Recognition of a PBP family protein by a minibinder

A surface built largely of β-strands poses a mixed chemical problem. Aliphatic and aromatic side chains lie beside charged ones, and a partner must cover the nonpolar groups without stranding polar groups away from water. Here the surface belongs to a phospholipid-binding protein of the PBP family from Nostocales, and the partner is a 77-residue minibinder. All structures and outcomes below are computed, and none is measured.

Target sequence: MKLASSVFEANSLIPAKYTCDGADISPPLIWDEVPTKTQSLALIVDDPDAPGKTFVHWVVYDIPPTVRQLPEQIPSTKTPANIGVQGKNDFGKFGYGGPCPPSGTHRYFFQLYVRIQVISKSLQSFPDKGFWELNTNFYSQ

Starting binder: MAEFYEIKSLDDLMEFLEELGIDTEEIKKHFENGQQVYVYNFPPDDETGIVRVIIVVADAIDENGDEFDLYKVIVVQ

Modelled complex:
Amino acid sequence: MKLASSVFEANSLIPAKYTCDGADISPPLIWDEVPTKTQSLALIVDDPDAPGKTFVHWVVYDIPPTVRQLPEQIPSTKTPANIGVQGKNDFGKFGYGGPCPPSGTHRYFFQLYVRIQVISKSLQSFPDKGFWELNTNFYSQ
Amino acid sequence: MAEFYEIKSLDDLMEFLEELGIDTEEIKKHFENGQQVYVYNFPPDDETGIVRVIIVVADAIDENGDEFDLYKVIVVQ
């Protein structure tokens, strides 16, 4: 499974349109080769270069396994249509918040996780099944 | 490789993280302050084999229709 964007390459600068220097909207994403037993996907976008702790820019979970792409400008709501559920990011809002580093160039990691099995549990219960992690692509801003 | 866990309380989450060798004081405060995501990074080549742990808070409903915080945890190895 490979995660990509149609508007910028991995290891390249994120265009200003998708940052605080521009429209600050989510970029379009596409992925392929979803494993046949996938129950859901999760997308996490974070900045490990932020001071103090890793800063999370975008959380999407419960993505249906039939979804292969996200269009740009996903609304900043909890349940935008048919793409899954958005969590609150570290700006305190639902959905995407773009790169806005106070200084320097930071790395932004777009991570797509594949969930093959769900475990509902107490701590004494279940070692769980893993799922395939996709390539993490980082982008500069 | 990553594993998913769904944990039904903050206290159970703290116990889960402590079993992984994670200092929970900051993380507990983070979620008590109303934040809804946390990423913990392990040092490179840590003996646990874990690279990072991602914690997302989701709103969930129990069998009685009551709302609660569900901690969706991704353990990346």

Each variant is made from, and compared with, the best design so far, called the baseline.

The edit V37L, in the binder's second strand, is predicted to reduce affinity. Valine rests against target Val56, Val59 and Asn89, whereas leucine keeps only the two valines. The longer side chain may fit this spot less well.

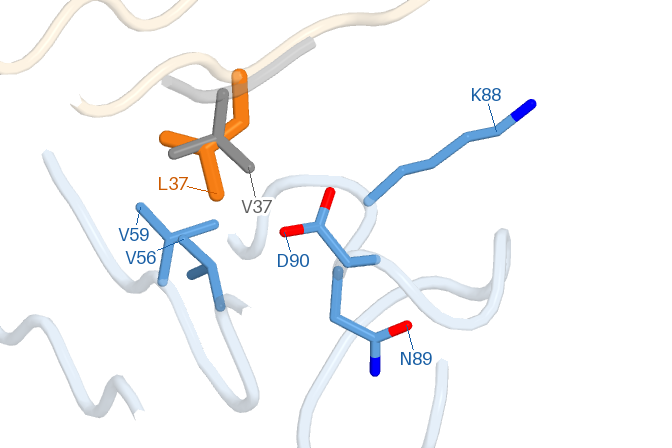
V37L, with the old side chain gray, the new one orange, and target residues including Val56, Val59 and Asn89 blue. Throughout, dashed lines are the polar contacts of just the one model drawn; the discussion ignores those that don't recur across predictions.

When I54W is introduced into the third strand, predicted binding declines. Isoleucine lies against target Ile44 and Tyr113. Tryptophan keeps Ile44, reaches target Asp46 and hydrogen-bonds to Tyr113, but the salt bridge from binder Glu6 to target Arg115 disappears, suggesting that the bulky ring shifts the fit.

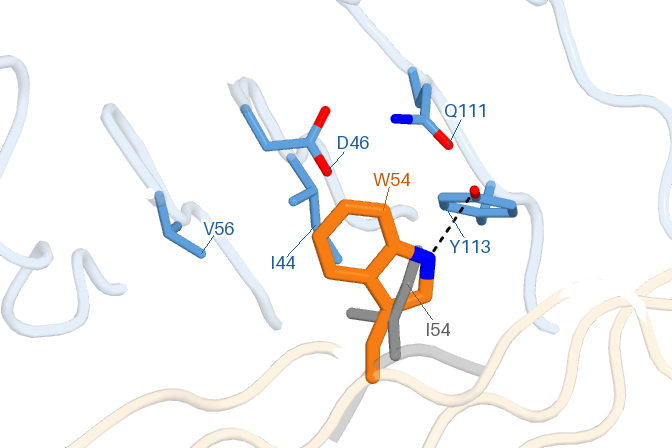
I54W near target Ile44, Asp46 and Tyr113.

The variant with V39I and N41D, modelled with the target, seems no different as a binder. Both sites are in the second strand and keep their contact with target Thr54, a hydrogen bond in the case of position 41. Isoleucine also reaches target Asp46 and Val56, without evident benefit, and neither edit is kept.

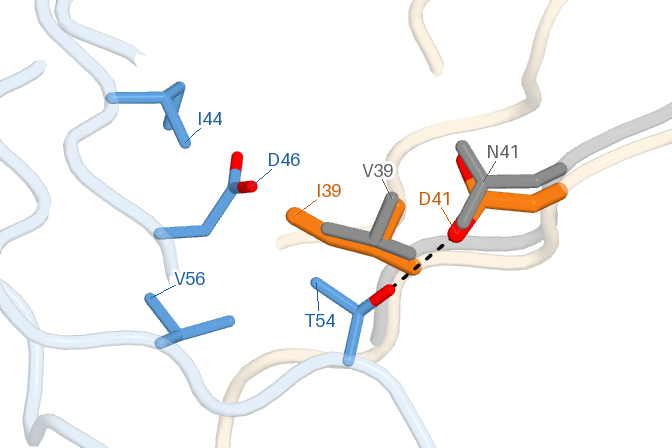
V39I and N41D near target Asp46, Thr54 and Val56.

Introduced into the first strand, F4L is a predicted setback for binding. Leucine still touches target Arg115, but that arginine loses its salt bridge to binder Glu6. The flat ring may position the arginine better.

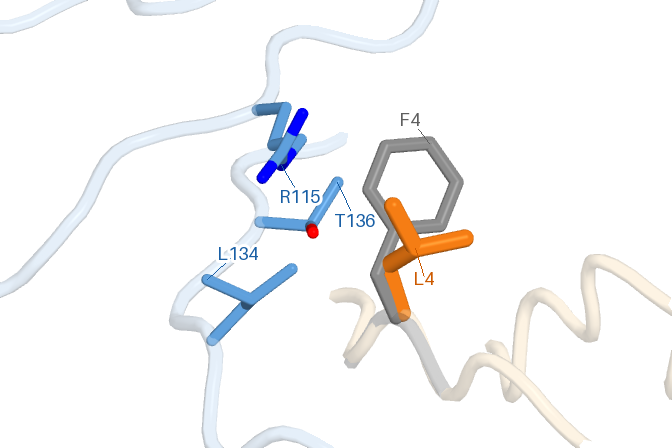
F4L near target Arg115, with the old binder laid onto the new pose.

I54M is computed to lower affinity. Methionine meets the same target residues as isoleucine, Ile44 and Tyr113, so the contacts do not explain the loss.

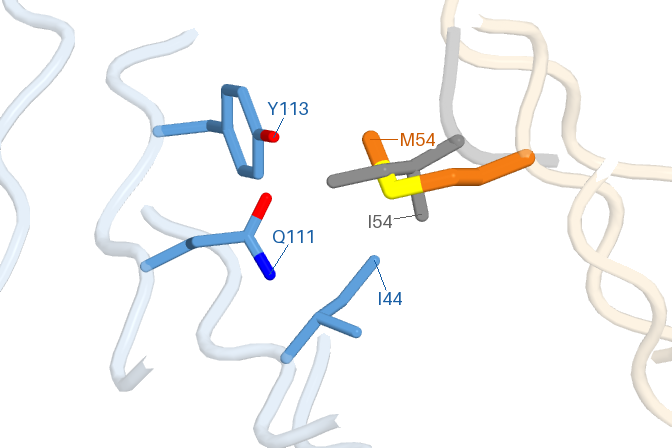
I54M near target Ile44, Gln111 and Tyr113.

When V37E enters the baseline, predicted binding falls sharply. No reliable arrangement of the complex emerges. A plausible cause is the cost of stripping water from a carboxylate where valine had met target Val56 and Val59.

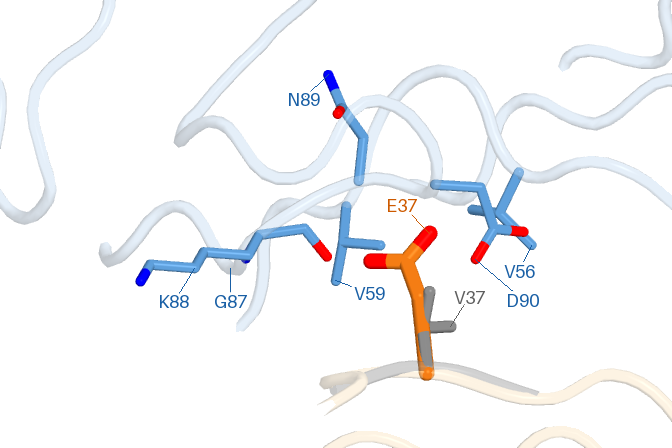
V37E laid onto the earlier design's pose, near target Val56, Val59 and Asp90.

The I54D variant appears a weaker binder in the modelled complex. Aspartate still touches target Ile44 and hydrogen-bonds to target Tyr113, while binder Arg52 trades its bond to that tyrosine for a salt bridge with target Asp46. With larger, more flexible and charged replacements all faring worse, the site seems to prefer isoleucine's compact, branched hydrocarbon.

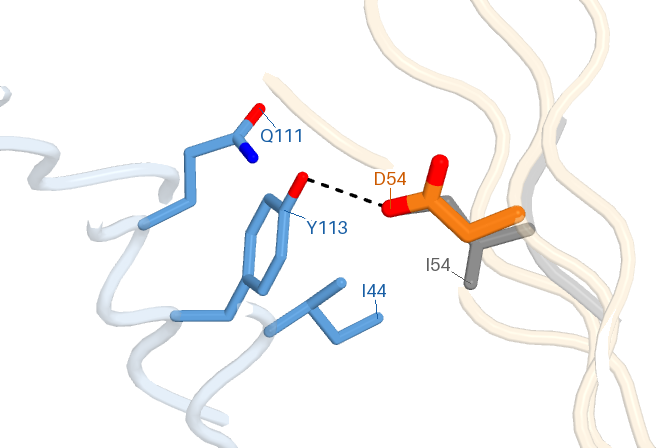
I54D near target Ile44, Gln111 and Tyr113.

Together, M1F and R52L are a large setback for predicted binding. The binder's first residue loses its contact with target Phe131, and leucine in the third strand cannot make arginine's hydrogen bonds to target Gln111 and Tyr113. Either edit could be responsible.

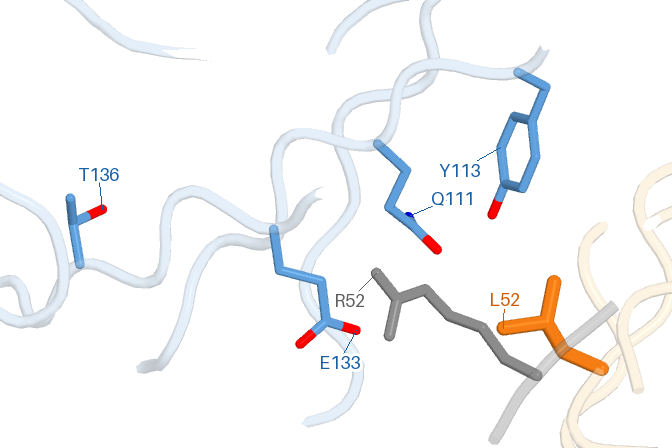
R52L near target Gln111 and Tyr113.

The pair E19D and R52Y is predicted to reduce affinity greatly. The binder cannot be placed with confidence. Its Glu19, in the first helix, had no lasting contact with the target, so suspicion falls on the loss of Arg52, although the edits are not separated.

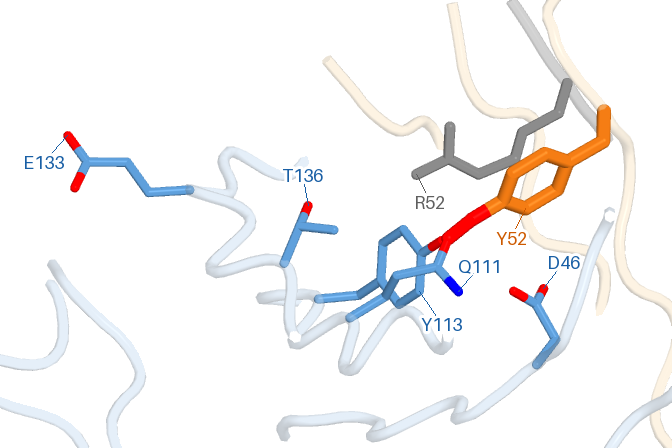
R52Y near target Asp46, Gln111 and Tyr113.

When E6L and R52W are introduced, predicted binding declines steeply, again without a dependable structure. The edits remove both the carboxylate that paired with target Arg115 and the guanidinium that bonded to target Gln111 and Tyr113. Their shares in the loss are unknown.

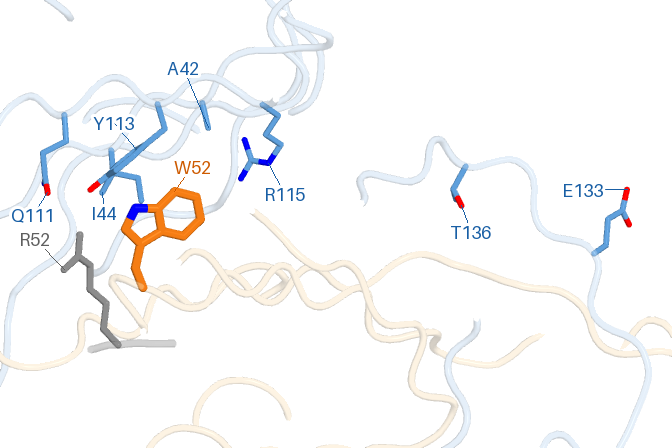
R52W near target Gln111, Tyr113 and Arg115.

The H30K variant, as modelled, binds about as well as the baseline. Histidine in the second helix leans on target Lys53, while lysine finds no steady partner. That contact seems dispensable, and the edit is not kept.

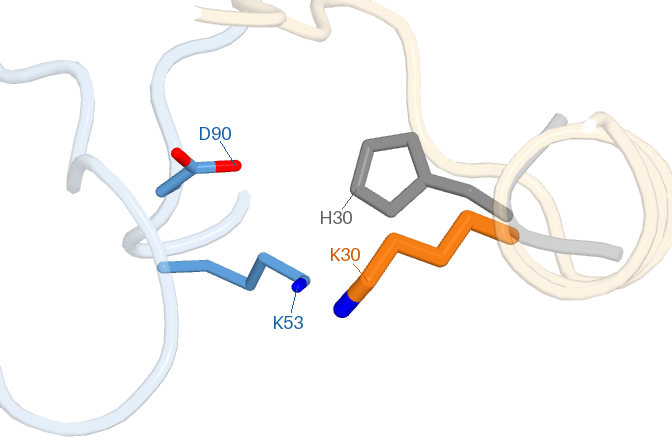
H30K near target Lys53 and Asp90.

Placed in a binder loop, Q36I is a major predicted setback. Isoleucine keeps glutamine's contact with target Lys88 and adds Gly87, but binder Val37 loses target Asn89 and binder Arg52 loses its bond to target Tyr113. A branched side chain may constrain the loop unfavorably.

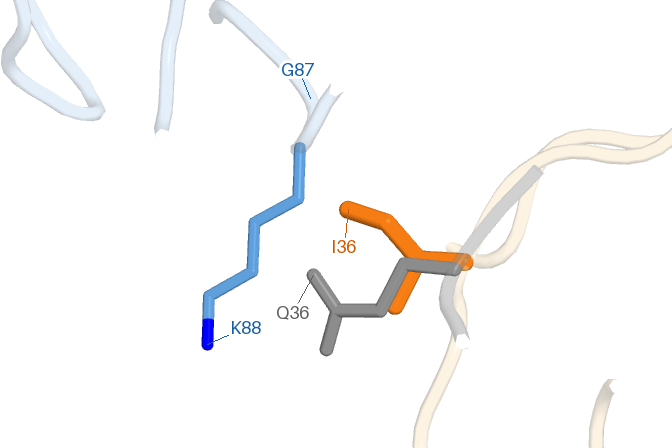
Q36I near target Gly87 and Lys88.

The pair N41D and V56F is predicted to enhance affinity. Aspartate preserves the hydrogen bond to target Thr54. In the third strand, phenylalanine keeps valine's contacts with target Val59 and Tyr61 and extends to Ile44, although binder Arg52 gives up its bond to target Tyr113. Fuller coverage of this nonpolar patch is a plausible explanation, but neither edit is tested alone. Both pass into the baseline.

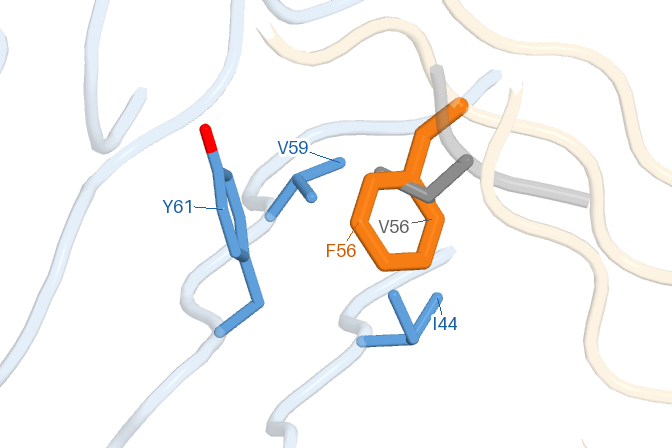
V56F near target Ile44, Val59 and Tyr61.

When M1S is added, predicted binding improves, and this edit is also carried forward. Methionine lay against target Phe131, whereas serine only grazes target Gly130 and Trp132. Binder Phe4 gains contact with target Tyr113, so a small polar residue at the terminus may let the first strand settle better.

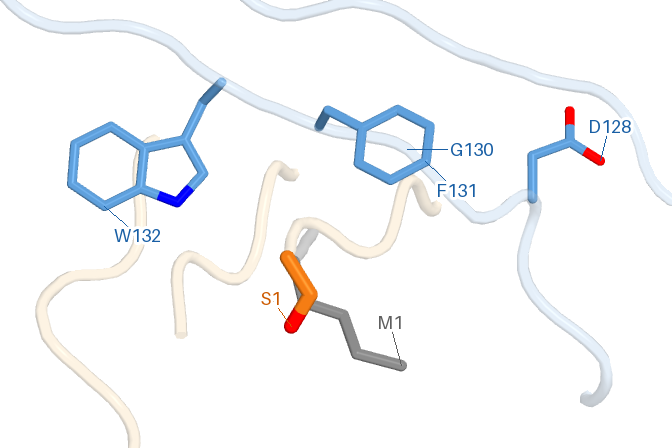
M1S near target Gly130, Phe131 and Trp132.

The Q36G variant seems neither stronger nor weaker in the model and is not adopted. Glycine gives up most of the contact with target Lys88. The earlier result with isoleucine therefore probably reflects what that residue imposes more than what glutamine supplies.

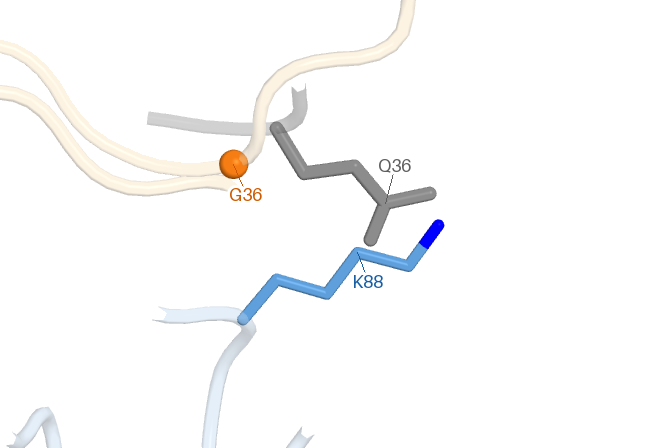
Q36G near target Lys88.

Introduced into this baseline, F56M sets predicted binding back. Phenylalanine now lies against target Val59 and Tyr61, while methionine touches Ile44 and Val59 but leaves the tyrosine. Contact between the aromatic residues may matter more than reaching Ile44.

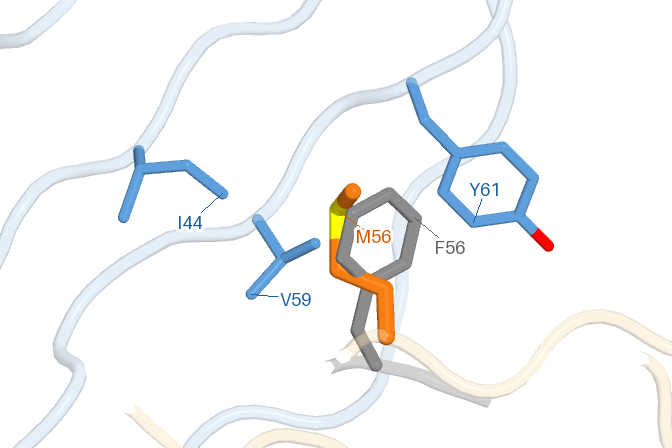
F56M near target Ile44, Val59 and Tyr61.

A2W is computed to reduce affinity. Alanine in the first strand makes a backbone hydrogen bond with target Gly130. Tryptophan bonds instead to the backbone of target Val114 and spreads over Tyr113, Phe131, Trp132 and their neighbors, while binder Lys72 loses its salt bridge to target Asp62. The added surface apparently fails to repay the lost pairings.

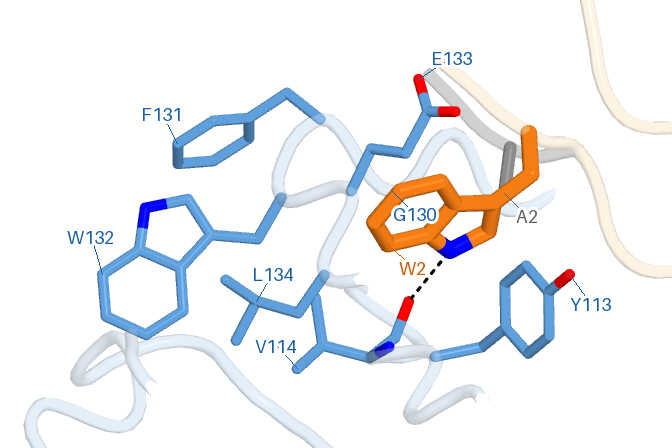
A2W near target Val114, Gly130, Phe131 and Trp132.

When F4L and D59G are combined, predicted binding declines. Binder Phe4 touches target Tyr113, Val114, Arg115, Asp128 and Lys129, whereas leucine retains only Arg115 and the backbone hydrogen bond to Asp128. Glycine in the third strand forfeits a salt bridge with target Lys78. Both losses could contribute.

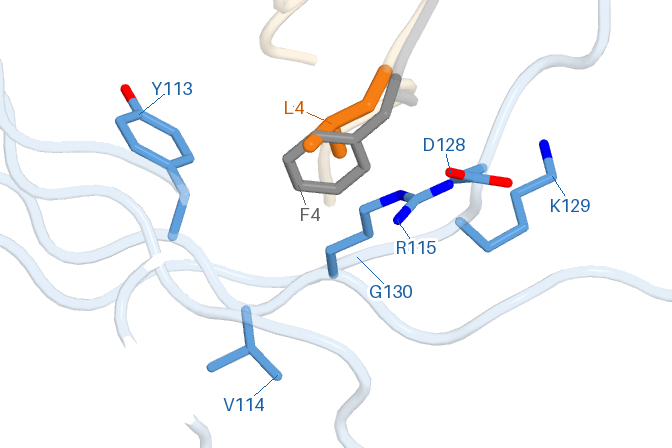
F4L near target Tyr113, Arg115 and Asp128.

The F4M variant, modelled in the complex, is seemingly a weaker binder. Like leucine, methionine keeps target Arg115 and the backbone bond to Asp128 but loses the ring's wider contacts. Hydrophobicity alone appears insufficient here.

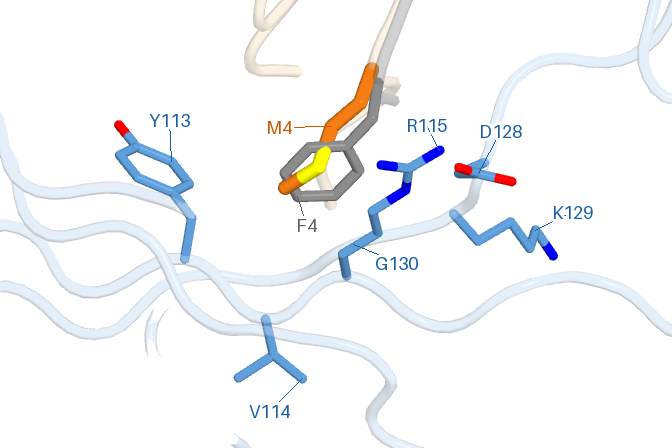
F4M near target Tyr113, Arg115 and Asp128.

The best design overall carries M1S, N41D and V56F. It is predicted to bind far better than the starting binder, and its interface is modelled with confidence.

Final binder: SAEFYEIKSLDDLMEFLEELGIDTEEIKKHFENGQQVYVYDFPPDDETGIVRVIIFVADAIDENGDEFDLYKVIVVQ

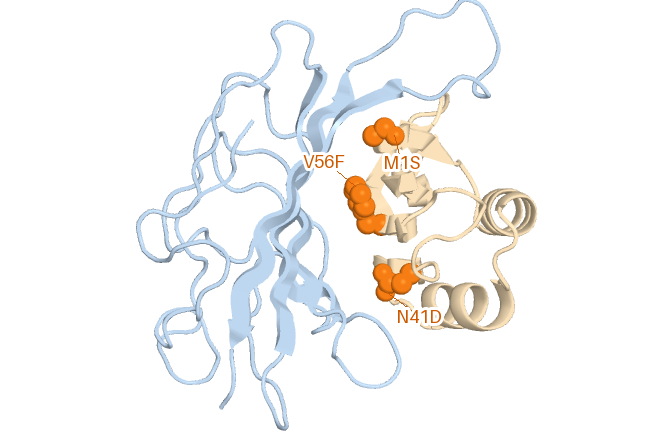
The final complex, with the target pale blue, the binder pale orange, and the side chains changed by M1S, N41D and V56F as orange spheres.

The predictions favor a binder whose strands present closely fitted nonpolar side chains. These are valine at 37 against target Val56 and Val59, isoleucine at 54 against target Ile44 and Tyr113, phenylalanine at 56 against target Val59 and Tyr61, and phenylalanine at 4 beside target Tyr113 and Arg115. At the binder's amino terminus they favor small residues, Ser1 and Ala2, in a first strand that makes backbone hydrogen bonds to target Asp128 and Gly130.

Around this core, the favored design pairs binder Glu6, Asp41, Asp59 and Lys72 with target Arg115, Thr54, Lys78 and Asp62, respectively. Binder Arg52, bonded to target Gln111, looks worth keeping, since every variant lacking it fares far worse, though each carries a second edit. Binder positions 30 and 36 can shed their contacts at little predicted cost. The predictions disfavor acidic or larger residues at 37 and 54, methionine at 4, 54 or 56, leucine at 4, isoleucine at 36 and tryptophan at 2. They reward a matching shape more consistently than a longer reach.